User: The target is a peptidase inhibitor family I36 protein from Kribbella, possibly just one domain of it: MQLIRTLAVTAAVGSVVAGLGTIPAQAATGYARCPANRFCVFTGTNGSGVMAYFNDANDPNLGDTSGPRGMNNNIESIWNRRGDEWGLYNDANYKGGLTLILAGAKGNIEARYRNLATSVQDLRA

The starting binder is a nanobody: QVQLVESGGGLVQAGGSLRLSCAASGLTFSTHVMGWFRQAPGKEREFVAAILRSGRTYYADSVKGRFTISRDNSKNTQYLQMNSLKPEDTAVYYCAASESTGFFSRGSIDYWGQGTQVTVSS

Folding the sequences together gives this model.
């Protein structure tokens, strides 16, 4: 295996090469993981951490066993690749404080409001 | 300098209606997301309604179907029509404006009005 120079490269990937000290193939990281036409949420800033996404289904409780796992009170950044607005709500069932995510929006939730979202709603109508 | 001035608050019985106004100077609605937040005693200021530059409107679930946000660009004024008022709607209501940044939330607001009290008696 040829050693590849790894200067300033993030190697947190979903691929693992078994065996001796090898440089694994890199998977997409950060925001690039977000598919077209999806609303993506991330547990870290700048599209880092665990990603989940939605297309046209709401999640009335991110903390239950239906919908994406690990997102309740853990969302720090978003990329809305859909053409509609989305709501992040601090309480279950679309209650509590609302962060309105505009169509096309990409970036970090303001620091004081990170890790508070408990429900997610497509606001198309 | 930007000013947002709310008016139209007051005391009303449950089931009644009020119409809030927010007159703006120093900004135009074509370049800002406009909205309303409210703060009940002992609670954090919370989102109520927004109107985007496109004219699309959004509401907190607790007010959806009862409140209507609108604007009159020629008067540089936005309105909140509040119908079927409940004691839980008692709060200071704040006019809010944000330069569109992709988010509209308490922390993204660039300009606040001074607030108008709404009290709903049971």
């Amino acid at each position: 295996m040829q050693l590849i120079r790894t200067l300033a490269v993030t190697a947190a990937v979903g691929s693992v090469v078994a065996g001796l000290g090898t440089i694994p193939a890199q998977a997409a990281t950060g925001y690039a993981r977000c598919p077209a036409n999806r609303f993506c949420v991330f547990t870290g800033t700048n599209g880092s951490g665990v990603m989940a996404y939605f297309n046209d289904a709401n999640d009335p409780n991110l903390g239950d066993t239906s919908g994406p796992r690990g997102m309740n009170n853990n969302i720090e950044s978003i990329w809305n690749r859909r053409g509609d607005e989305w709501g992040l709500y601090n309480d279950a069932n679309y209650k509590g404080g609302l962060t309105l995510i505009l169509a096309g929006a990409k970036g970090n939730i303001e620091a004081r409001y990170r890790n508070l979202a408990t429900s997610v709603q497509d606001l198309r109508a | 300098q930007v000013q947002l001035v709310e008016s139209g608050g007051g005391l009303v019985q449950a089931g009644g209606s009020l119409r809030l106004s927010c007159a703006a100077s120093g900004l135009t609605f074509s370049t800002h997301v406009m909205g309303w937040f409210r703060q009940a005693p002992g609670k954090e200021r919370e989102f109520v309604a927004a109107i985007l530059r496109s004219g699309r409107t959004y509401y907190a679930d607790s007010v959806k179907g009862r409140f209507t946000i609108s604007r009159d660009n020629s008067k540089n004024t936005q309105y909140l029509q509040m119908n079927s008022l409940k004691p839980e709607d008692t709060a200071v209501y704040y006019c809010a404006a944000s330069e569109s940044t992709g988010f509209f939330s308490r922390g993204s607001i660039d300009y606040w009005g001074q607030g108008t009290q709404v009290t709903v008696s049971s």

Where does it sit?

Model: Its CDR3 lies along the target strand running from L98 to I101, making backbone hydrogen bonds to target L100 and L102. CDR2 meets target E85, and framework D61 pairs with target K95. Numbering is sequential along each chain, with no antibody scheme. All structures and outcomes here come from computational predictions assessed at the interface, not from measurements.

User: Binder F103 in CDR3 rests against target I78, T99, I101, G107 and I109. Is F103->T neutral for binding?

Model: No, it is predicted to be detrimental, and the model cannot place the variant reliably. Threonine is probably too small and polar to cover this isoleucine-rich patch.

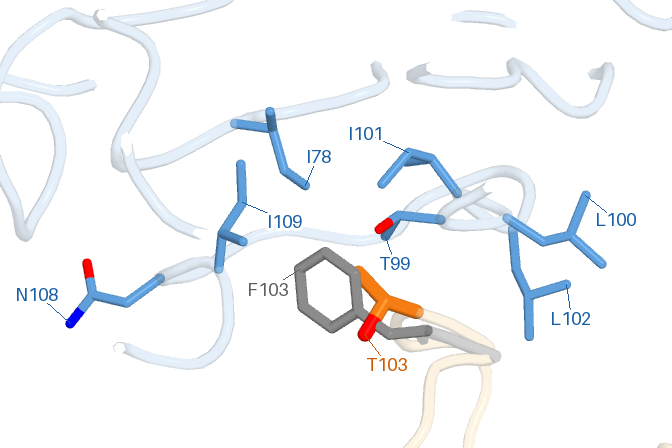
F103->T beside target I78, I101 and I109, with the old side chain gray, the new one orange and target residues blue. In every panel, a dashed line is a polar contact in that particular model; some don't hold up in repeat predictions, and the text doesn't count them.

User: Binder F104 packs against target L100, and their backbones share a hydrogen bond. How does F104->G compare with the working design in affinity?

Model: It is predicted to fall far short, with no dependable pose. Glycine removes the ring covering the leucine, and its flexibility may also loosen the backbone pairing.

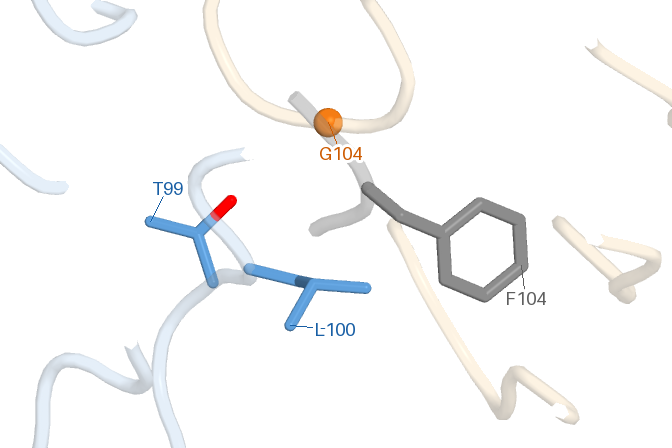
F104->G with target T99 and L100.

User: Binder G102 makes a backbone hydrogen bond to target L102. Predict the effect of G102->R on complex formation.

Model: Complex formation is predicted to be favoured, so this becomes the working design. Arginine keeps the backbone bond and adds packing against target A105. That extra contact, perhaps with a stiffer loop, may explain the gain.

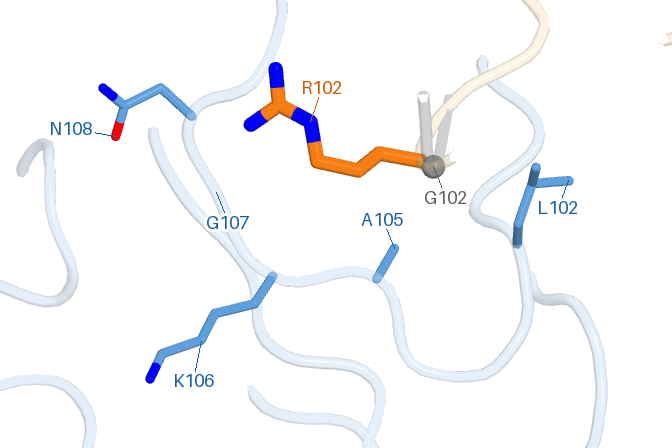
G102->R with target L102, A105 and K106.

User: Binder T101 only grazes target L102. Could T101->K cost the binder some grip?

Model: No, the predicted grip stays about the same, and the working design keeps threonine. Lysine grazes the same leucine, suggesting this side chain contributes little.

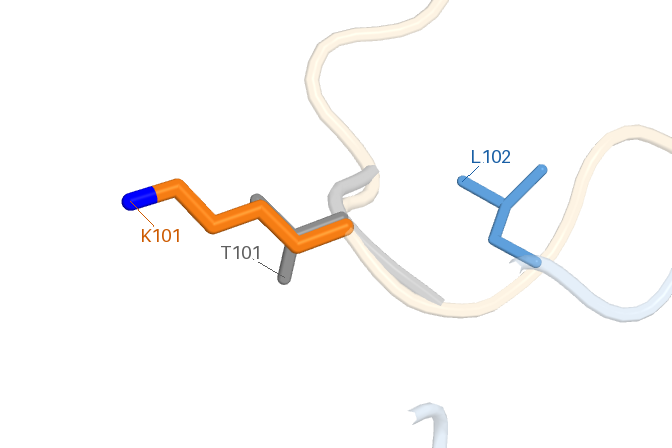
T101->K with target L102.

User: Binder S108 in CDR3 lightly brushes target E110. Is S108->H a neutral change?

Model: No, it is expected to weaken binding. Histidine packs against target E110, so more contact need not mean a better design. The ring may be awkward where a small serine fits.

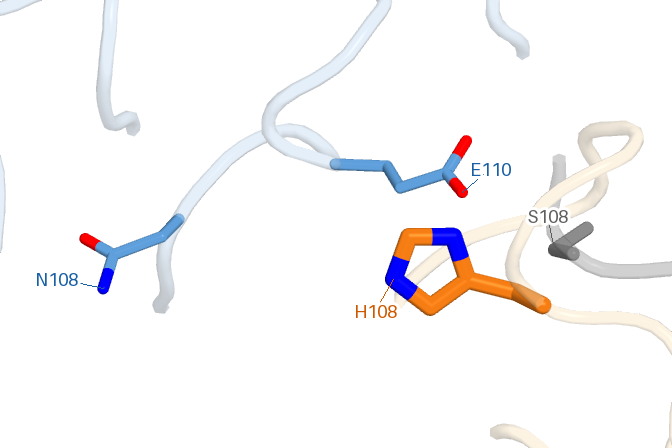
S108->H with target N108 and E110.

User: How does F104->H compare with the working design, whose phenylalanine lies on target L100?

Model: Its predicted affinity falls far below, and no reliable arrangement emerges. Histidine retains a ring, but a smaller, more polar one that probably suits the leucine poorly.

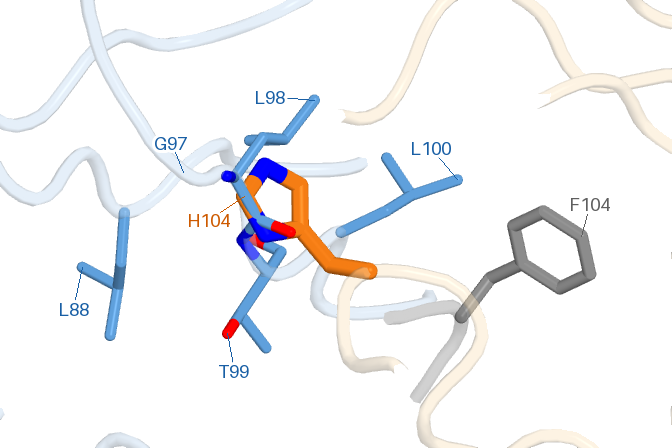
F104->H laid onto the earlier design's pose, with target L98, T99 and L100.

User: Binder L52 in CDR2 leans against target E85. What does L52->Q do to complex formation?

Model: It is predicted to be disfavoured. Glutamine hydrogen-bonds to target E85, and binder D61 gains a bond to target Q121. Meanwhile binder F47 loses its packing on target L98, and binder R106 is no longer close to the like charge of target R112. The new bonds may not repay the loss of a nonpolar side chain, though these scattered shifts blur the cause.

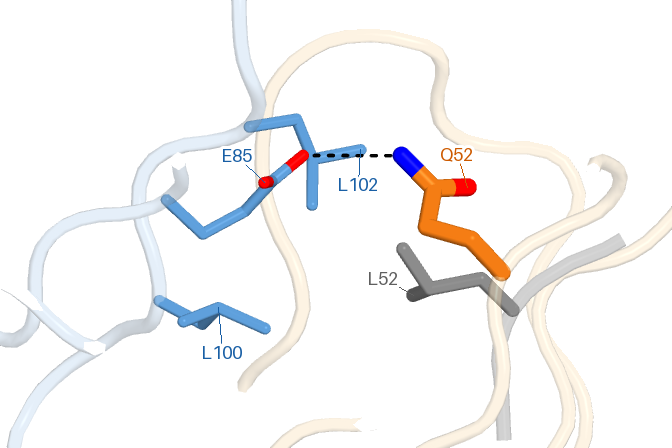
L52->Q with target E85, L100 and L102.

User: Binder G107 in CDR3 just skims target E110 and Y113. Could G107->K loosen the grip?

Model: Yes, the modelled grip loosens and the pose shifts. Lysine finds no lasting partner, binder Y58 loses its hold on target E85, and binder F47 leaves target L98. Binder V33 and L52 gain packing on target L102 and L100 respectively, while binder E44 approaches the like-charged target E110. Another positive charge near target R112 may be what unsettles the loop.

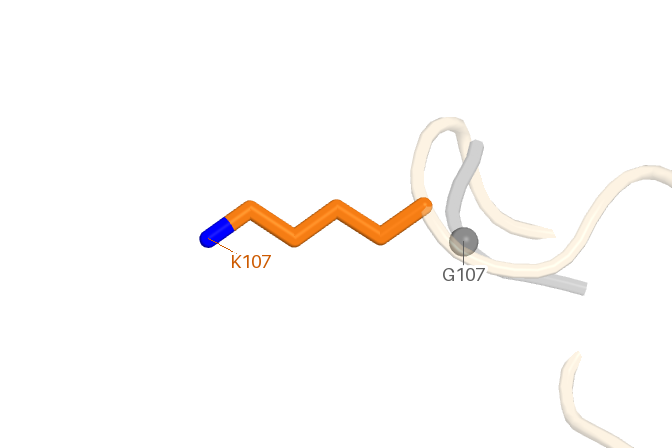
G107->K with the old binder laid onto the new pose and no target residue close enough to draw.

User: Is F104->W neutral, given the phenylalanine's packing and backbone bond with target L100?

Model: Yes, it is predicted to be roughly neutral, and phenylalanine stays. Tryptophan preserves both interactions, although binder F47 loses contact with target L98. A large, mostly nonpolar ring seems to be what counts.

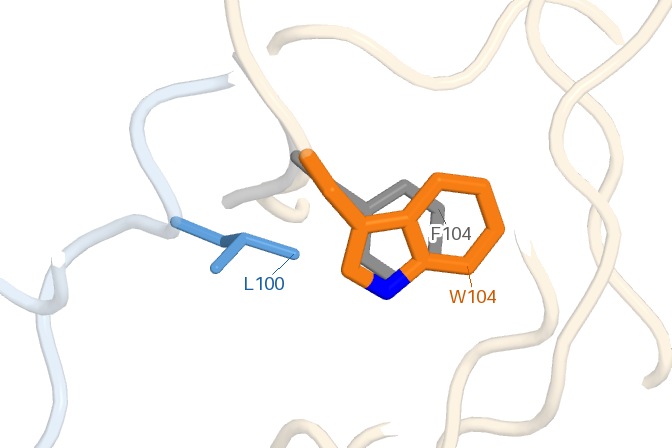
F104->W with target L100.

User: In the working design, binder F103 sits against target I78, I101, N108 and I109. How does F103->I compare?

Model: It falls far short in predicted affinity, and its placement is uncertain. Hydrophobicity alone seems insufficient. Like threonine, isoleucine branches close to the backbone and lacks phenylalanine's reach and flat face.

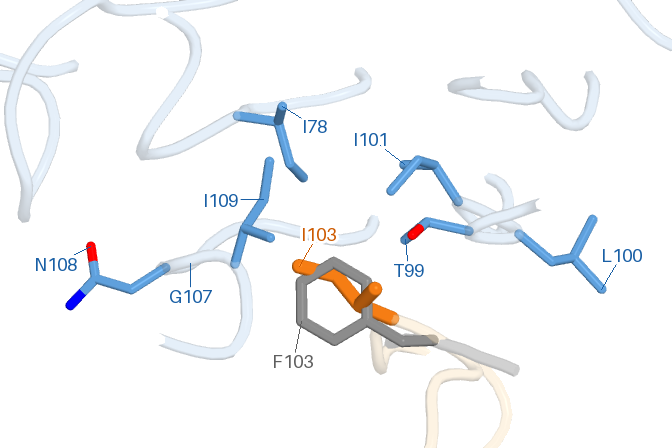
F103->I with target I78, I101, N108 and I109.

User: Predict complex formation for F104->Y, again replacing the ring on target L100.

Model: It is predicted to be strongly disfavoured, with no trustworthy pose. Tyrosine adds only a hydroxyl, which might end up crowded or buried without a partner. Since the larger tryptophan is tolerated, shape or polarity is a likelier problem than size.

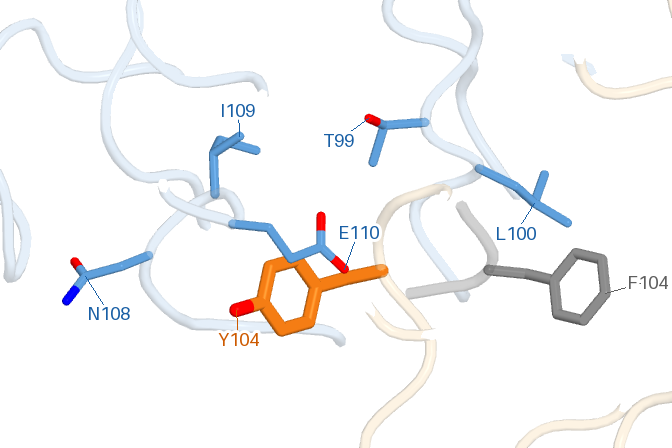
F104->Y laid onto the earlier design's pose, with target T99, L100 and I109.

User: Binder S100 in CDR3 has only slight contact with target L102. Could S100->W cost some grip?

Model: Yes, the predicted grip loosens greatly, and the model settles on no clear pose. The serine's contacts don't explain this. Tryptophan's bulk may disturb the shape of CDR3 itself.

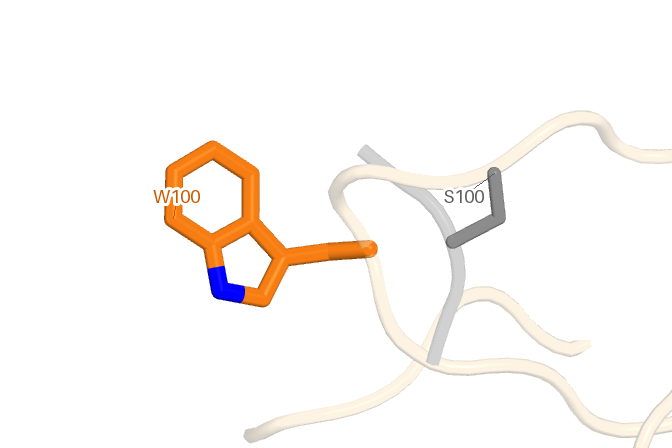
S100->W laid onto the earlier design's pose, with no target residue close enough to draw.

User: Is S108->L neutral, where the binder's serine brushes target E110?

Model: No, the prediction is detrimental. Leucine packs against target E110 as histidine does. Two chemically different, larger side chains both fare worse, suggesting that a small one suits this spot.

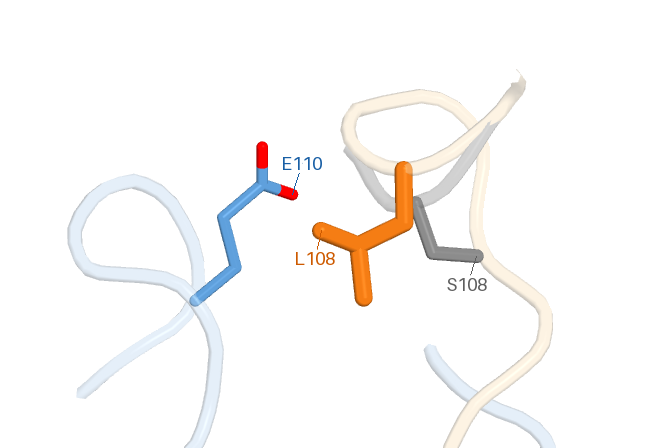
S108->L with target E110.

User: Binder R56 in CDR2 forms a salt bridge with target E85. How does R56->Y compare with the working design?

Model: Its expected affinity is far lower, and it cannot be positioned with confidence. Tyrosine has no positive charge to offer the glutamate, so the salt bridge is probably an important anchor.

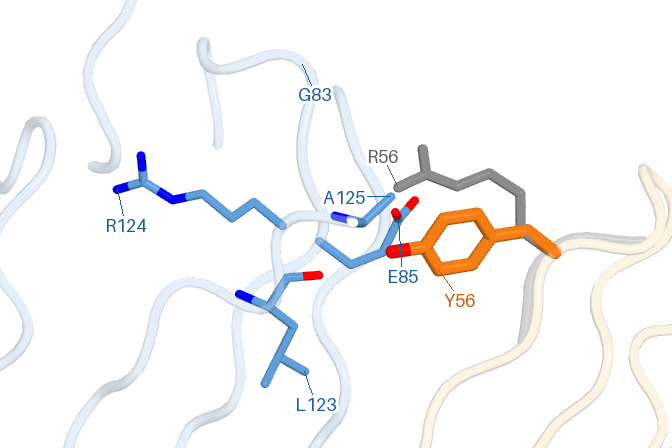
R56->Y laid onto the earlier design's pose, with target E85, L123 and A125.

User: Binder R102 has a backbone bond to target L102 and packs against target A105. What does R102->P do to complex formation?

Model: It is predicted to be strongly disfavoured, leaving no credible pose. Proline lacks a backbone NH and restricts the chain's angles, so it likely disrupts a pairing that both glycine and arginine allow.

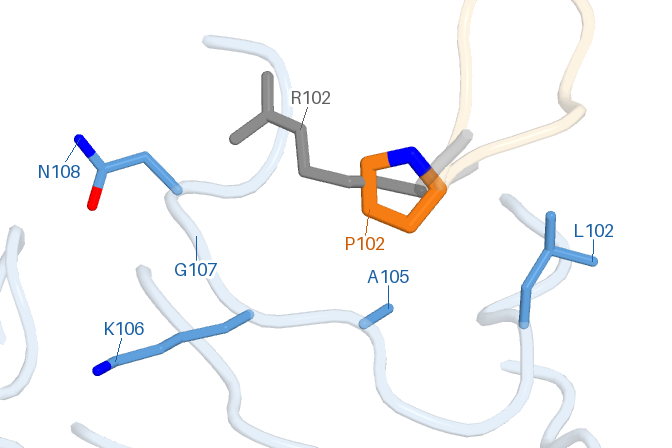
R102->P with target L102, A105 and K106.

User: Binder V33 in CDR1 has no consistent contact with the target. Could V33->M weaken the grip?

Model: No, the predicted grip tightens, and the change joins the working design. Methionine's longer, flexible side chain reaches target L102. This nonpolar contact plausibly explains the gain, which comes even though binder F47 no longer packs against target L98.

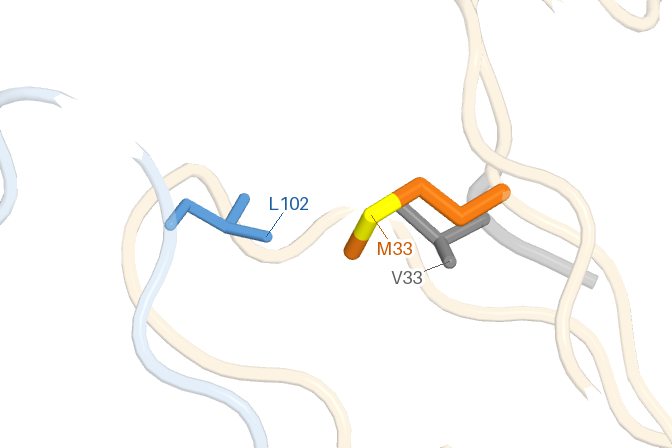
V33->M with target L102.

User: Binder G107 still only skims target E110 and Y113. Is G107->D neutral?

Model: No, it is predicted to be beneficial and is carried forward. Aspartate forms a salt bridge with target R112 and packs against target E110, R112 and Y113. Binder F103 gains packing on target I109 and E110, as does binder R106 on target R112. Set beside the lysine result, this suggests that the position rewards a charge opposite to that arginine's, despite the nearby glutamate.

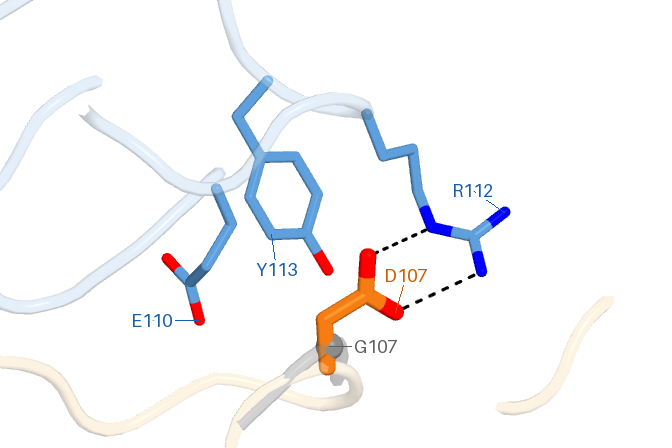
G107->D with target E110, R112 and Y113.

User: Which design is best overall?

Model: The one carrying V33->M/G102->R/G107->D. It is predicted to bind far better than the start, with a confidently modelled interface: QVQLVESGGGLVQAGGSLRLSCAASGLTFSTHMMGWFRQAPGKEREFVAAILRSGRTYYADSVKGRFTISRDNSKNTQYLQMNSLKPEDTAVYYCAASESTRFFSRDSIDYWGQGTQVTVSS

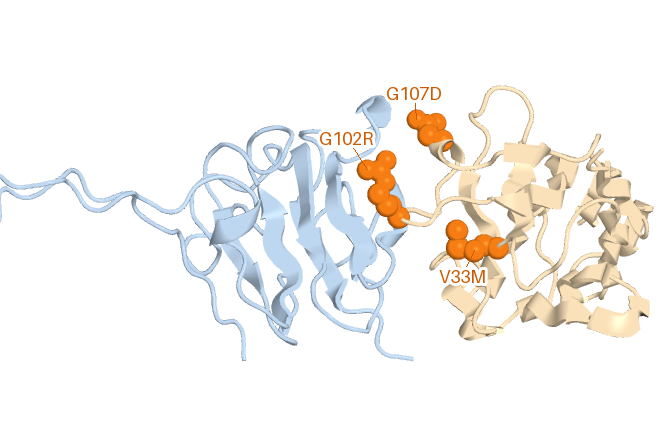
The whole final complex, with the target pale blue, the binder pale orange and side chains that differ from the start as orange spheres.

User: What does this target want from a binder?

Model: The predictions favour a CDR3 whose backbone pairs with target L100 and L102, supported by large nonpolar rings. Binder position 103 prefers phenylalanine against target I78, I101 and I109, while binder position 104 accepts phenylalanine or tryptophan over target L100. Arginine at binder position 102 adds contact with target A105, and methionine at binder position 33 reaches target L102.

Around that core, they favour complementary charges: binder R56 against target E85, and binder D107 against target R112. Binder Y58 and D61 also contact target E85 and K95 respectively, though neither is varied here. Leucine suits binder position 52, small serines suit 100 and 108, and 101 tolerates threonine or lysine.

On the binder, the predictions argue against threonine or isoleucine at 103, glycine, histidine or tyrosine at 104, and proline at 102. They also disfavour glutamine at 52, losing the charge at 56, lysine at 107, and added bulk at 100 or 108.